# Reading an antibody interface with ribosomal protein uS8

The target is uS8, a protein of the small ribosomal subunit, from Pyrobaculum neutrophilum.

Target sequence: MVMLDLLSNALIQIKNAEAMGKRQVAIWPVNKLIYYTLRVLQRHGYVGEVEYIDDGRGGKYVVQLLGKINDIGPIKPRYPVKYREIVQWEQKFLPARQIGILVISTNQGVMSHVEAKEKKIGGVLLAYVY

The site spans a helical face, the neighbouring strands and nearby loops. The binder is an antibody Fv with heavy (HC) and light (LC) chains, each numbered sequentially.

Starting design: VH: QVQLQQSGAEVKKPGSSVKVSCKASGGSFSDSETSWVRQAPGQGLEWMGGILPLFNQINYAQKFQGRVTITADESTSTAYMELSSLRSEDTAVYYCAQIGPFKFYLAYWGKGTLVTVSS VL: SYVLTQPPSASGTPGQRVAISCSGSNSNSGRYSIHWYQQLPGAAPKLLIYSYSKRASGVPDRFSGSNSGTSASLAISRLQSEDEADYYCAALDYRNDAWVFGGGTKVTVL

The predicted pose of the binder on its target:
């Protein structure tokens, strides 16, 4: 049985809409991982504003696309990453050092690998974007 | 429906500290960002900082960096804001406000706590 | 840093339409979703409009919001005496994870 992964579905929707040159994409249904991941993407300039629409059925997001994403995707499985290992995971998923971000769930929040390195903390890998 | 209950009014001397509480009920406290917003008499709203309790993720407005401390206690669903080195200009109503879960706007507001700083 | 600018005041007579502008600083901001809050005299702020134009639960339809570019507008149609209040626009500056409020607009019902 295939389990529904809302974050992975949302990232695929963003990837497809960006590749088609769309100005926005609707994400439905929503959950907390999608919310926190979108906040990281916004903070790093990969997506623009996000509108929440209360549709009475759990809500949805309309995400403004900036044409800044070359590739985006989930990292499966969600590997644990120690602080000292972050550079190895950069090399695996990102095209070059200082290009793109990994999205990491840590005990101090969902953040980019850049932010995690500054805080000297590890976590669990969720996604890549560049 | 989230309700935010704030602690009562306080009168403080210059140079002291004040700690205001904000107890949440009827929602997901851990997943909801709680912000502190103040309003001096006759003035506008001024964001001071906020906390996401789930991760103890805290952001401070630059103006208040170094004087404000924001904390949360998940077991009591209560956020706290402590402002140190009080001055007469810190006389204000201090509000807590919450982003609802997974939303991008401050949906719920406490009734405010008047802090008066006088010698 | 991102700034929201509102006129300091607006006025109208009962039954008229009053509109309040909110202009975002336009450097790196692009577009931030604008929300509107009403603060009645002596009361806490209350959400009126979220995401430019969506009315919060229980808000009368005479309150409406719109946007154009980096600016937003709150309109109050069929102005009533109880609409005399301060109105604030706000945005989450998502690049800095910081809330920004406009300076507020005092609406007077003449």
């Amino acid at each position: 049985m295939v389990m529904l992964d809302l974050l992975s579905n949302a990232l695929i929707q963003i990837k497809n809409a960006e590749a088609m040159g769309k100005r926005q994409v609707a994400i439905w249904p929503v959950n907390k991982l999608i919310y926190y991941t979108l906040r990281v993407l916004q903070r790093h300039g990969y997506v623009g504003e996000v509108e929440y629409i209360d549709d009475g059925r759990g809500g949805k997001y309309v995400v403004q696309l900036l044409g800044k994403i070359n590739d985006i995707g989930p990292i499966k499985p969600r590997y644990p990453v120690k602080y000292r290992e972050i550079v190895q995971w950069e090399q695996k998923f990102l095209p070059a050092r200082q290009i793109g971000i990994l999205v990491i769930s840590t005990n101090q929040g969902v953040m980019s690998h850049v932010e995690a390195k500054e805080k000297k903390i590890g976590g669990v890998l969720l996604a890549y974007v560049y | 429906q989230v309700q935010l209950q704030q602690s009562g009014a306080e009168v403080k001397k210059p140079g002291s500290s004040v700690k205001v509480s904000c107890k949440a009920s009827g929602g997901s406290f851990s997943d909801s960002e709680t912000s502190w917003v103040r309003q001096a008499p006759g003035q506008g709203l001024e964001w001071m900082g906020g906390i996401l309790p789930l991760f103890n993720q805290i952001n401070y407005a630059q103006k208040f960096q170094g004087r404000v401390t924001i904390t949360a206690d998940e077991s009591t669903s209560t956020a706290y804001m402590e402002l140190s080195s009080l001055r007469s200009e810190d006389t204000a109503v201090y509000y807590c406000a919450q982003i609802g879960p997974f939303k991008f706007y401050l949906a719920y507001w406490g009734k405010g706590t008047l802090v008066t700083v006088s010698s | 840093s991102y700034v929201l600018t509102q006129p300091p005041s607006a006025s109208g007579t009962p039954g008229q339409r009053v509109a309040i502008s909110c202009s975002g600083s336009n450097s790196n901001s692009g577009r931030y979703s604008i929300h509107w809050y009403q603060q009645l005299p002596g009361a806490a702020p209350k959400l009126l409009i979220y995401s430019y134009s969506k009315r919060a639960s229980g808000v009368p339809d005479r309150f409406s919001g719109s946007n154009s570019g980096t600016s937003a507008s709150l309109a109050i149609s069929r102005l009533q005496s109880e609409d005399e209040a301060d109105y604030y626009c706000a945005a989450l500056d998502y690049r800095n994870d910081a809330w920004v409020f406009g300076g507020g607009t005092k609406v007077t019902v003449l």

All structures and binding outcomes here come from modelling and assessing interfaces by computer, not from measurement. Each trial modifies the best design so far and is compared with it.

## Trial 1

Q: What does LC R31→S + Y50→A + L92→D + Y94→E do?

A: It is predicted to impair binding greatly, and no reliable pose emerges. In the starting design, LC R31 (CDR-L1) forms a salt bridge with target E49, and LC Y94 (CDR-L3) packs against target Q42, G48 and E49. Removing a positive charge and adding acids near E49 plausibly causes repulsion.

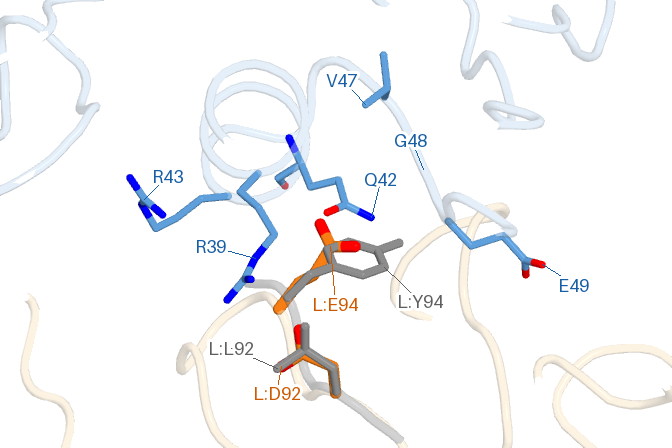
LC Y94→E and L92→D, overlaid on the earlier pose near target R39, Q42 and E49, with old side chains gray, new ones orange and target residues blue. Each close-up shows one of several predicted models, with close polar atoms joined by dashes; only those that persist from model to model count as bonds in the text.

## Trial 2

Q: How does HC L52→G + I99→K + Y105→F + LC Y94→K fare?

A: A much weaker binder is expected, again without a dependable pose. Glycine removes the CDR-H2 side chain resting on target Y36, and lysine replaces the LC Y94 ring. Lost packing may matter more than any attraction between lysine and target E49.

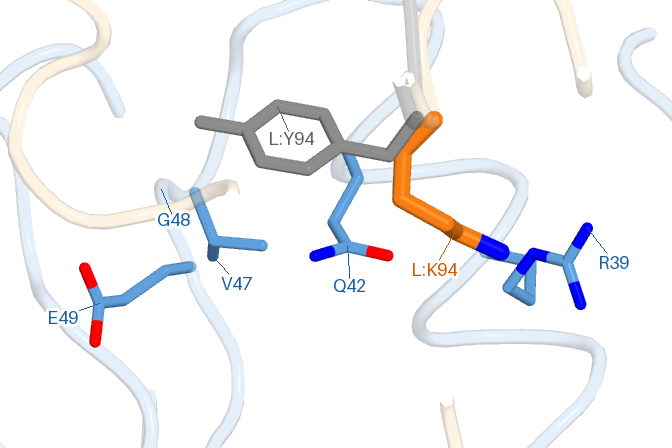
LC Y94→K, overlaid on the earlier pose beside target Q42, G48 and E49.

## Trial 3

Q: What follows from LC K54→R in CDR-L2?

A: Predicted binding is essentially unchanged, so the substitution is not kept. The lysine has no stable contact, whereas arginine reaches target I53 and forms a salt bridge with E51. Meanwhile HC F102 loses its packing on target Y35, perhaps cancelling the gain.

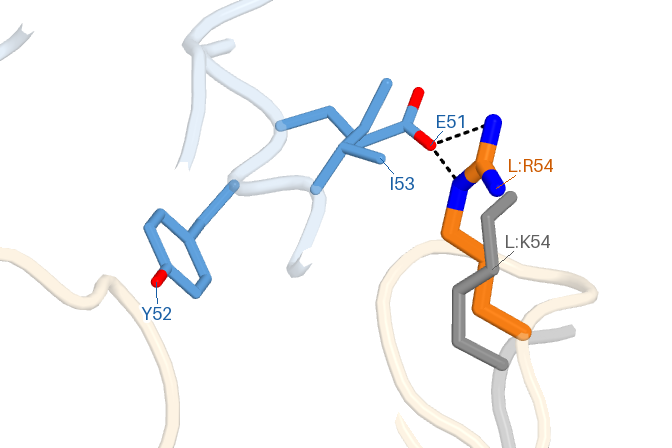
LC K54→R beside target E51 and I53.

## Trial 4

Q: What about HC F55→Y in CDR-H2?

A: The variant is expected to bind about as well, and the starting design stays. Both rings lie against target Y36 and N107–G109, though tyrosine no longer touches V110. The hydroxyl seems tolerated without finding a partner.

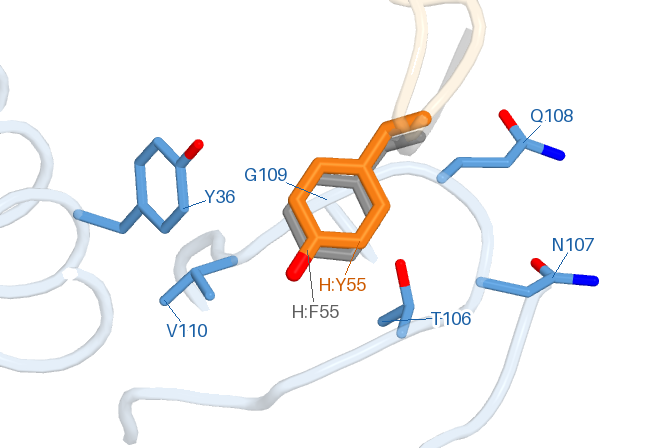
HC F55→Y against target Y36 and T106–V110.

## Trial 5

Q: What is the effect of HC L52→I + I58→A + F102→Y + K103→R?

A: The set is predicted to improve binding and is carried forward. In CDR-H3, HC R103 keeps lysine's backbone hydrogen bond to target Y35 and adds a hydrogen bond to target Y52. HC Y102 retains target N31, K32 and Y61 but leaves Y35.

In CDR-H2, HC I52 only grazes target Y36, and position 58 remains out of contact. Elsewhere, HC D31 gains a backbone hydrogen bond to target Y36, and HC Q57 meets target Q108. These new contacts may explain the gain, but no substitution is isolated.

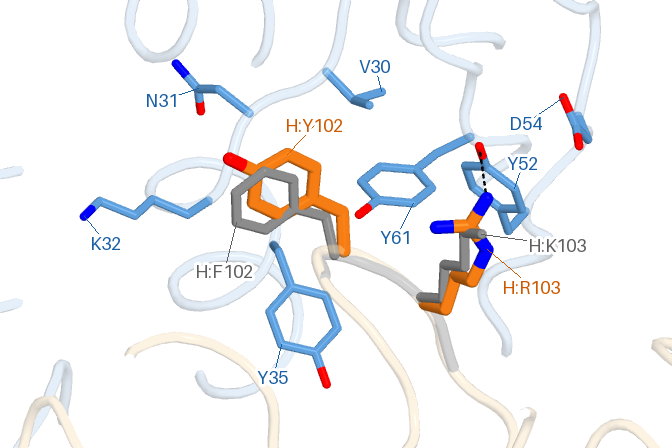
HC F102→Y and K103→R among target N31, K32, Y35, Y52 and Y61.

## Trial 6

Q: How does HC I52→T + Y105→L + LC L92→K + Y94→R compare?

A: Binding is predicted to be severely impaired, with no trustworthy pose. The rings packing on target Y52 (HC Y105) and Q42 (LC Y94) both disappear. Lysine also replaces the leucine lying against target R39, probably bringing like charges together.

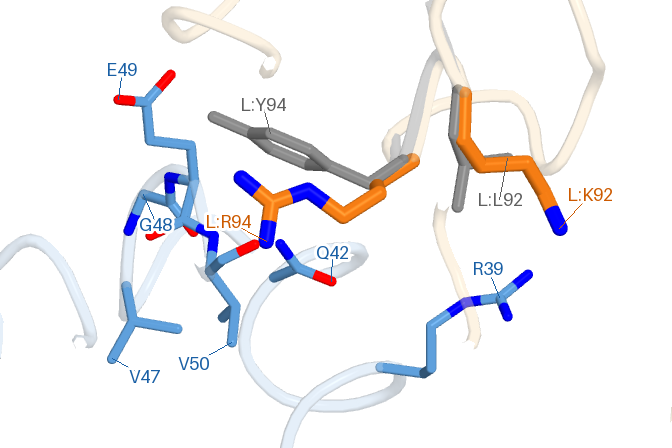
LC Y94→R and L92→K, overlaid on the earlier pose near target R39, Q42 and E49.

## Trial 7

Q: What results from HC L54→F + I99→L + R103→P + LC Y50→L?

A: This is expected to be a far weaker binder, and the model settles on no clear pose. HC R103 bonds to target Y35 and Y52, while the other positions make little or no contact. Proline is a reasonable suspect, since it lacks a backbone NH and constrains the loop.

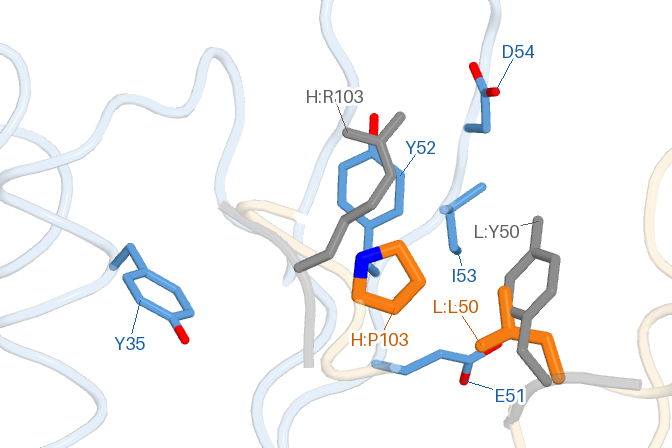
HC R103→P and LC Y50→L, overlaid on the earlier pose near target Y35, Y52 and D54.

## Trial 8

Q: What happens with HC D31→S + F55→G + Q57→R + Y105→G?

A: The prediction is sharply impaired binding, without a credible pose. Glycines remove the rings covering target Y36, Q108 and G109 (HC F55) and target Y52 (HC Y105), and may loosen both loops. The residues touching target K32 and Q108, HC D31 and Q57, change too.

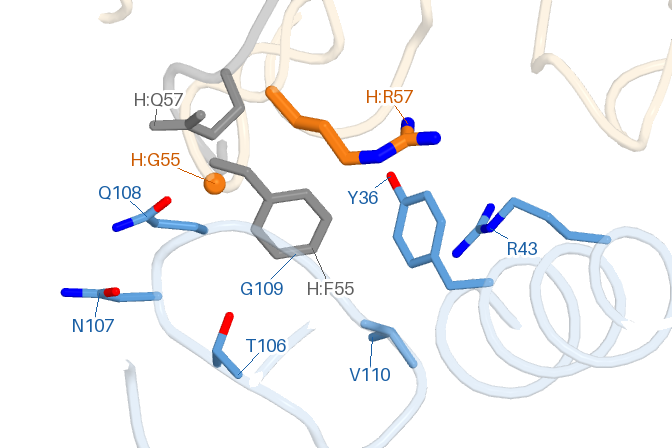
HC F55→G and Q57→R, overlaid on the earlier pose near target Y36, Q108 and G109.

## Trial 9

Q: Where does HC Y102→R + Y105→Q + LC R31→D + R95→D lead?

A: It is predicted to impair binding heavily. The antibody docks differently: HC R102 leaves target N31 and K32 for D71 and Y128, and LC D31 pairs with target R84. These new salt bridges apparently cannot replace the original interface.

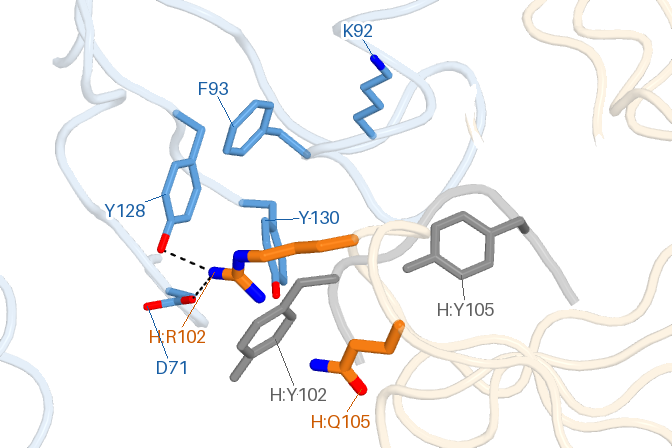
HC Y102→R and Y105→Q near target D71 and Y128, with the old binder overlaid on the new pose.

## Trial 10

Q: What does HC F104→W + LC R31→K + Y52→W + R95→K do?

A: A weaker binder is expected. HC W104 keeps phenylalanine's contacts with target Y35, R39, V50 and Y61 and adds L38 and Q42, while LC W52 hydrogen-bonds to target E49. However, CDR-L3 loosens: LC K95 only brushes target R43, and LC Y94 loses target G48. The extra bulk may displace neighbouring contacts.

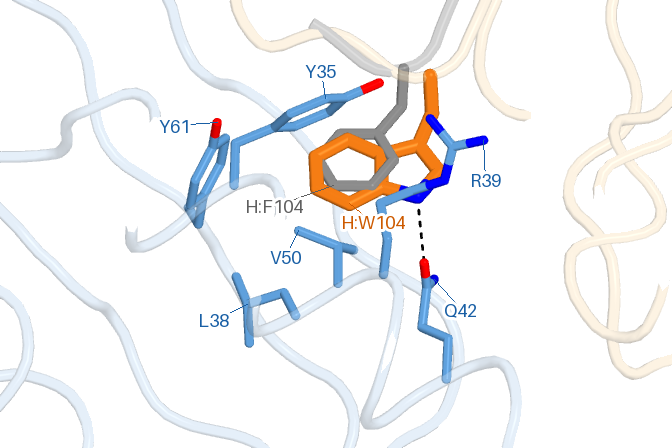
HC F104→W among target Y35, L38, R39, Q42, V50 and Y61.

## Trial 11

Q: How does LC Y32→H + S33→H + Y52→G + R95→G fare?

A: It is expected to be a much weaker binder. LC H33 adds contacts with target E49 and E51, but LC G52 touches nothing steadily and LC G95 gives up arginine's packing on target R43. HC R103 also loses its hydrogen bond to target Y52. These losses presumably dominate.

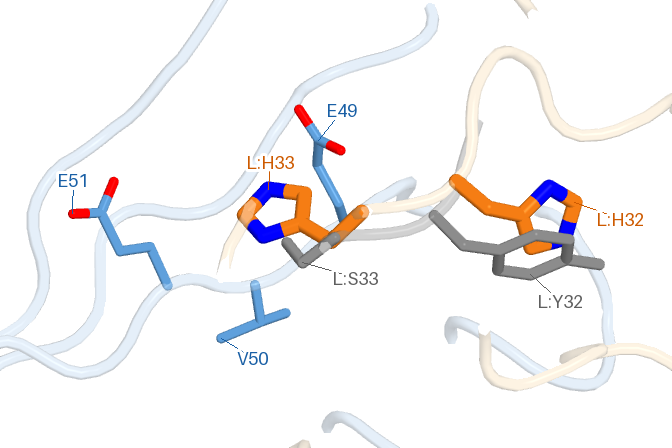
LC S33→H and Y32→H beside target E49 and E51.

## Trial 12

Q: What follows from HC F55→Y + G100→E + LC S53→N + K54→R?

A: A stronger binder is expected, and all four substitutions are kept. LC R54 retains the salt bridge to target E51 that lysine now makes, and adds packing on I53. HC Y55 touches the same residues as phenylalanine, HC E100 and LC N53 have no steady contacts, and LC S33 loses a backbone hydrogen bond to target E49.

HC F55→Y and LC K54→R were each neutral in the starting design, so the contacts leave the gain largely unexplained.

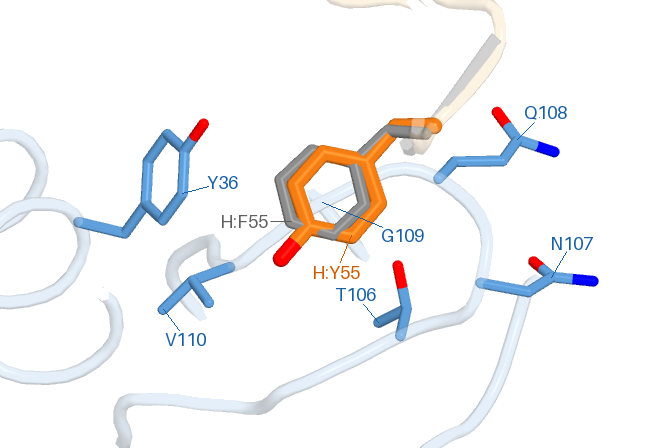
HC F55→Y beside target Y36, Q108 and G109.

## Trial 13

Q: What about HC E33→Q + R103→M + LC Y52→K + R95→M?

A: The combination is predicted to impair binding. LC K52 forms salt bridges with target E49 and E51, but HC M103 loses the hydrogen bonds to target Y35 and Y52. Around target R43, LC M95 makes only glancing contact and LC D97 loses its salt bridge. HC Q33 leaves target R39. Together, these losses likely outweigh the new charge pairing.

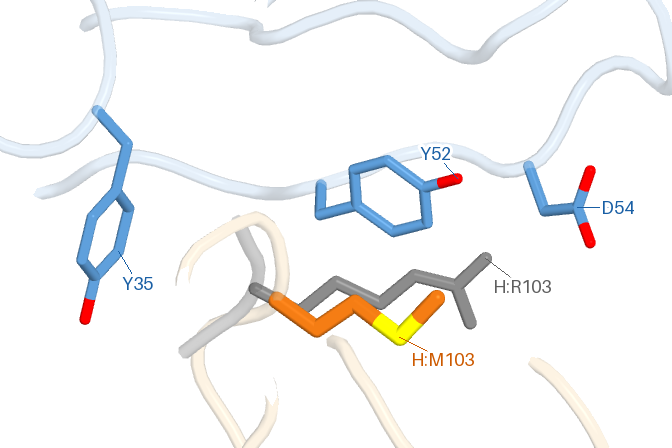
HC R103→M near target Y35, Y52 and D54.

## Trial 14

Q: What is the effect of LC G30→I in CDR-L1?

A: This substitution is predicted to improve binding and joins the best design so far. Glycine has no stable contact, whereas isoleucine packs on target E49. LC R31 and Y32 gain backbone hydrogen bonds to E49, and LC Y32 packs against it as LC Y52 ceases to. The branched side chain may hold the loop in a shape that cradles this glutamate.

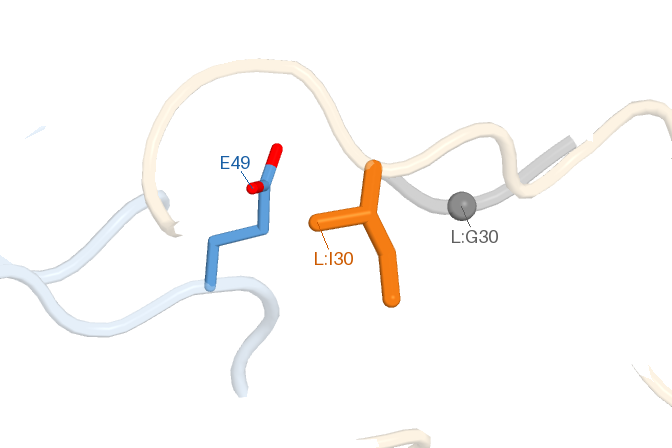
LC G30→I at target E49, with the old binder overlaid on the new pose.

## Trial 15

Q: How does LC Y52→Q in CDR-L2 compare?

A: The variant is expected to be a weaker binder. Packing on target E51 becomes a hydrogen bond, while LC I30, R31 and Y32 lose contacts with target E49. The tyrosine may therefore support the neighbouring loop as well as touch the target.

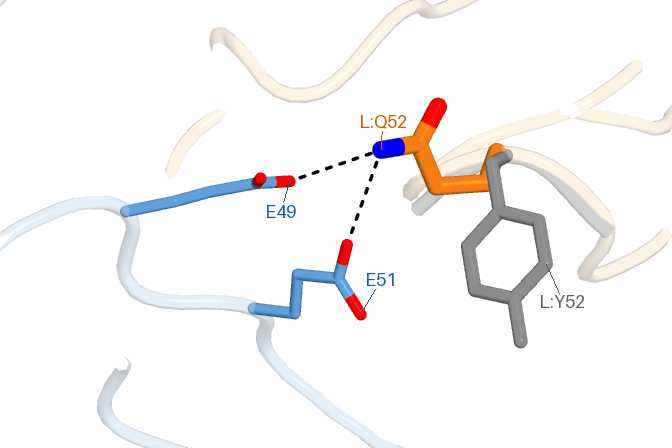
LC Y52→Q near target E49 and E51.

## Trial 16

Q: What results from HC Y102→Q + LC R31→N + R54→Q + R95→E?

A: Binding is predicted to be greatly impaired. HC Q102 keeps the backbone hydrogen bond to target Y61 but loses Y35. LC Q54 leaves target I53, LC E95 loses the hydrogen bond to the target R43 backbone, and much of CDR-L1's hold on target E49 goes. Removing three arginines may also weaken attraction to the acidic strand.

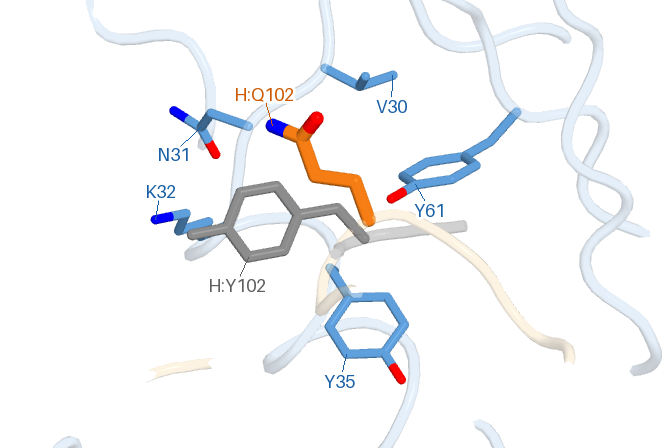
HC Y102→Q among target N31, K32, Y35 and Y61.

## Trial 17

Q: What does HC I99→L + R103→T + LC R95→K + D97→F do?

A: A far weaker binder is expected. LC F97 packs on target R39 but cannot replace aspartate's salt bridges to R39 and R43. LC K95 loses the hydrogen bond to the target R43 backbone. HC T103 bonds to target Y35 through its backbone but loses the hydrogen bond to target Y52. Several polar anchors vanish together, so their shares cannot be separated.

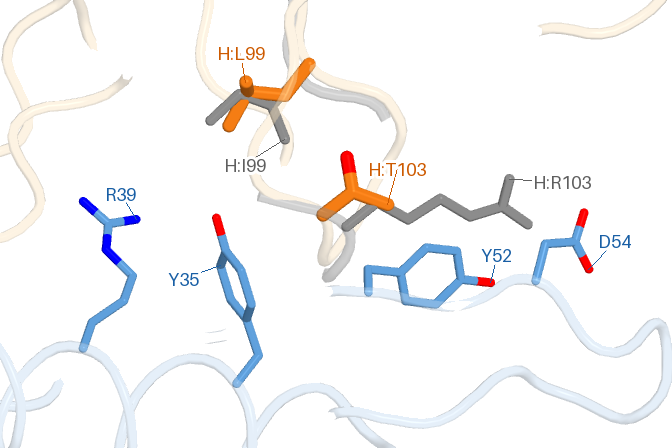
HC R103→T and I99→L near target Y35, R39 and Y52.

## What the target wants

The best design overall comes from trial 14 and is expected to be a much stronger binder than the start, with a confidently modelled interface. It carries HC L52→I + F55→Y + I58→A + G100→E + F102→Y + K103→R and LC G30→I + S53→N + K54→R.

Final design: VH: QVQLQQSGAEVKKPGSSVKVSCKASGGSFSDSETSWVRQAPGQGLEWMGGIIPLYNQANYAQKFQGRVTITADESTSTAYMELSSLRSEDTAVYYCAQIEPYRFYLAYWGKGTLVTVSS VL: SYVLTQPPSASGTPGQRVAISCSGSNSNSIRYSIHWYQQLPGAAPKLLIYSYNRRASGVPDRFSGSNSGTSASLAISRLQSEDEADYYCAALDYRNDAWVFGGGTKVTVL

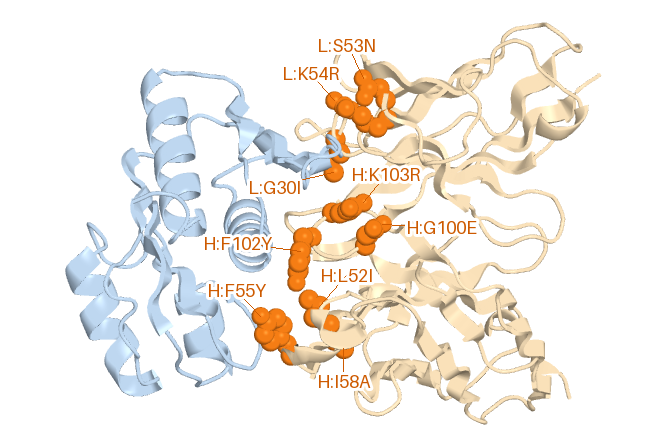
The final complex, with the target pale blue, the binder pale orange and side chains that differ from the start as orange spheres.

On the helical face, the predictions favor aromatic rings at HC 102 and 104 around target Y35, and at HC 55 over target Y36. They favor acids at HC 33 and LC 97 facing target R39 and R43, with LC R95 reaching the R43 backbone.

Along the strands, they favor HC R103 and Y105 against target Y52, LC Y94 over target Q42 to E49, and CDR-L1 backbone hydrogen bonds to E49. Single substitutions support isoleucine at LC 30 and tyrosine at LC 52; the other preferences rest on contacts and combined changes.

The designs predicted to fare poorly suggest avoiding charged residues at LC 92 and 94, proline at HC 103, glycine in place of contacting side chains, and new polar contacts bought at the cost of established packing.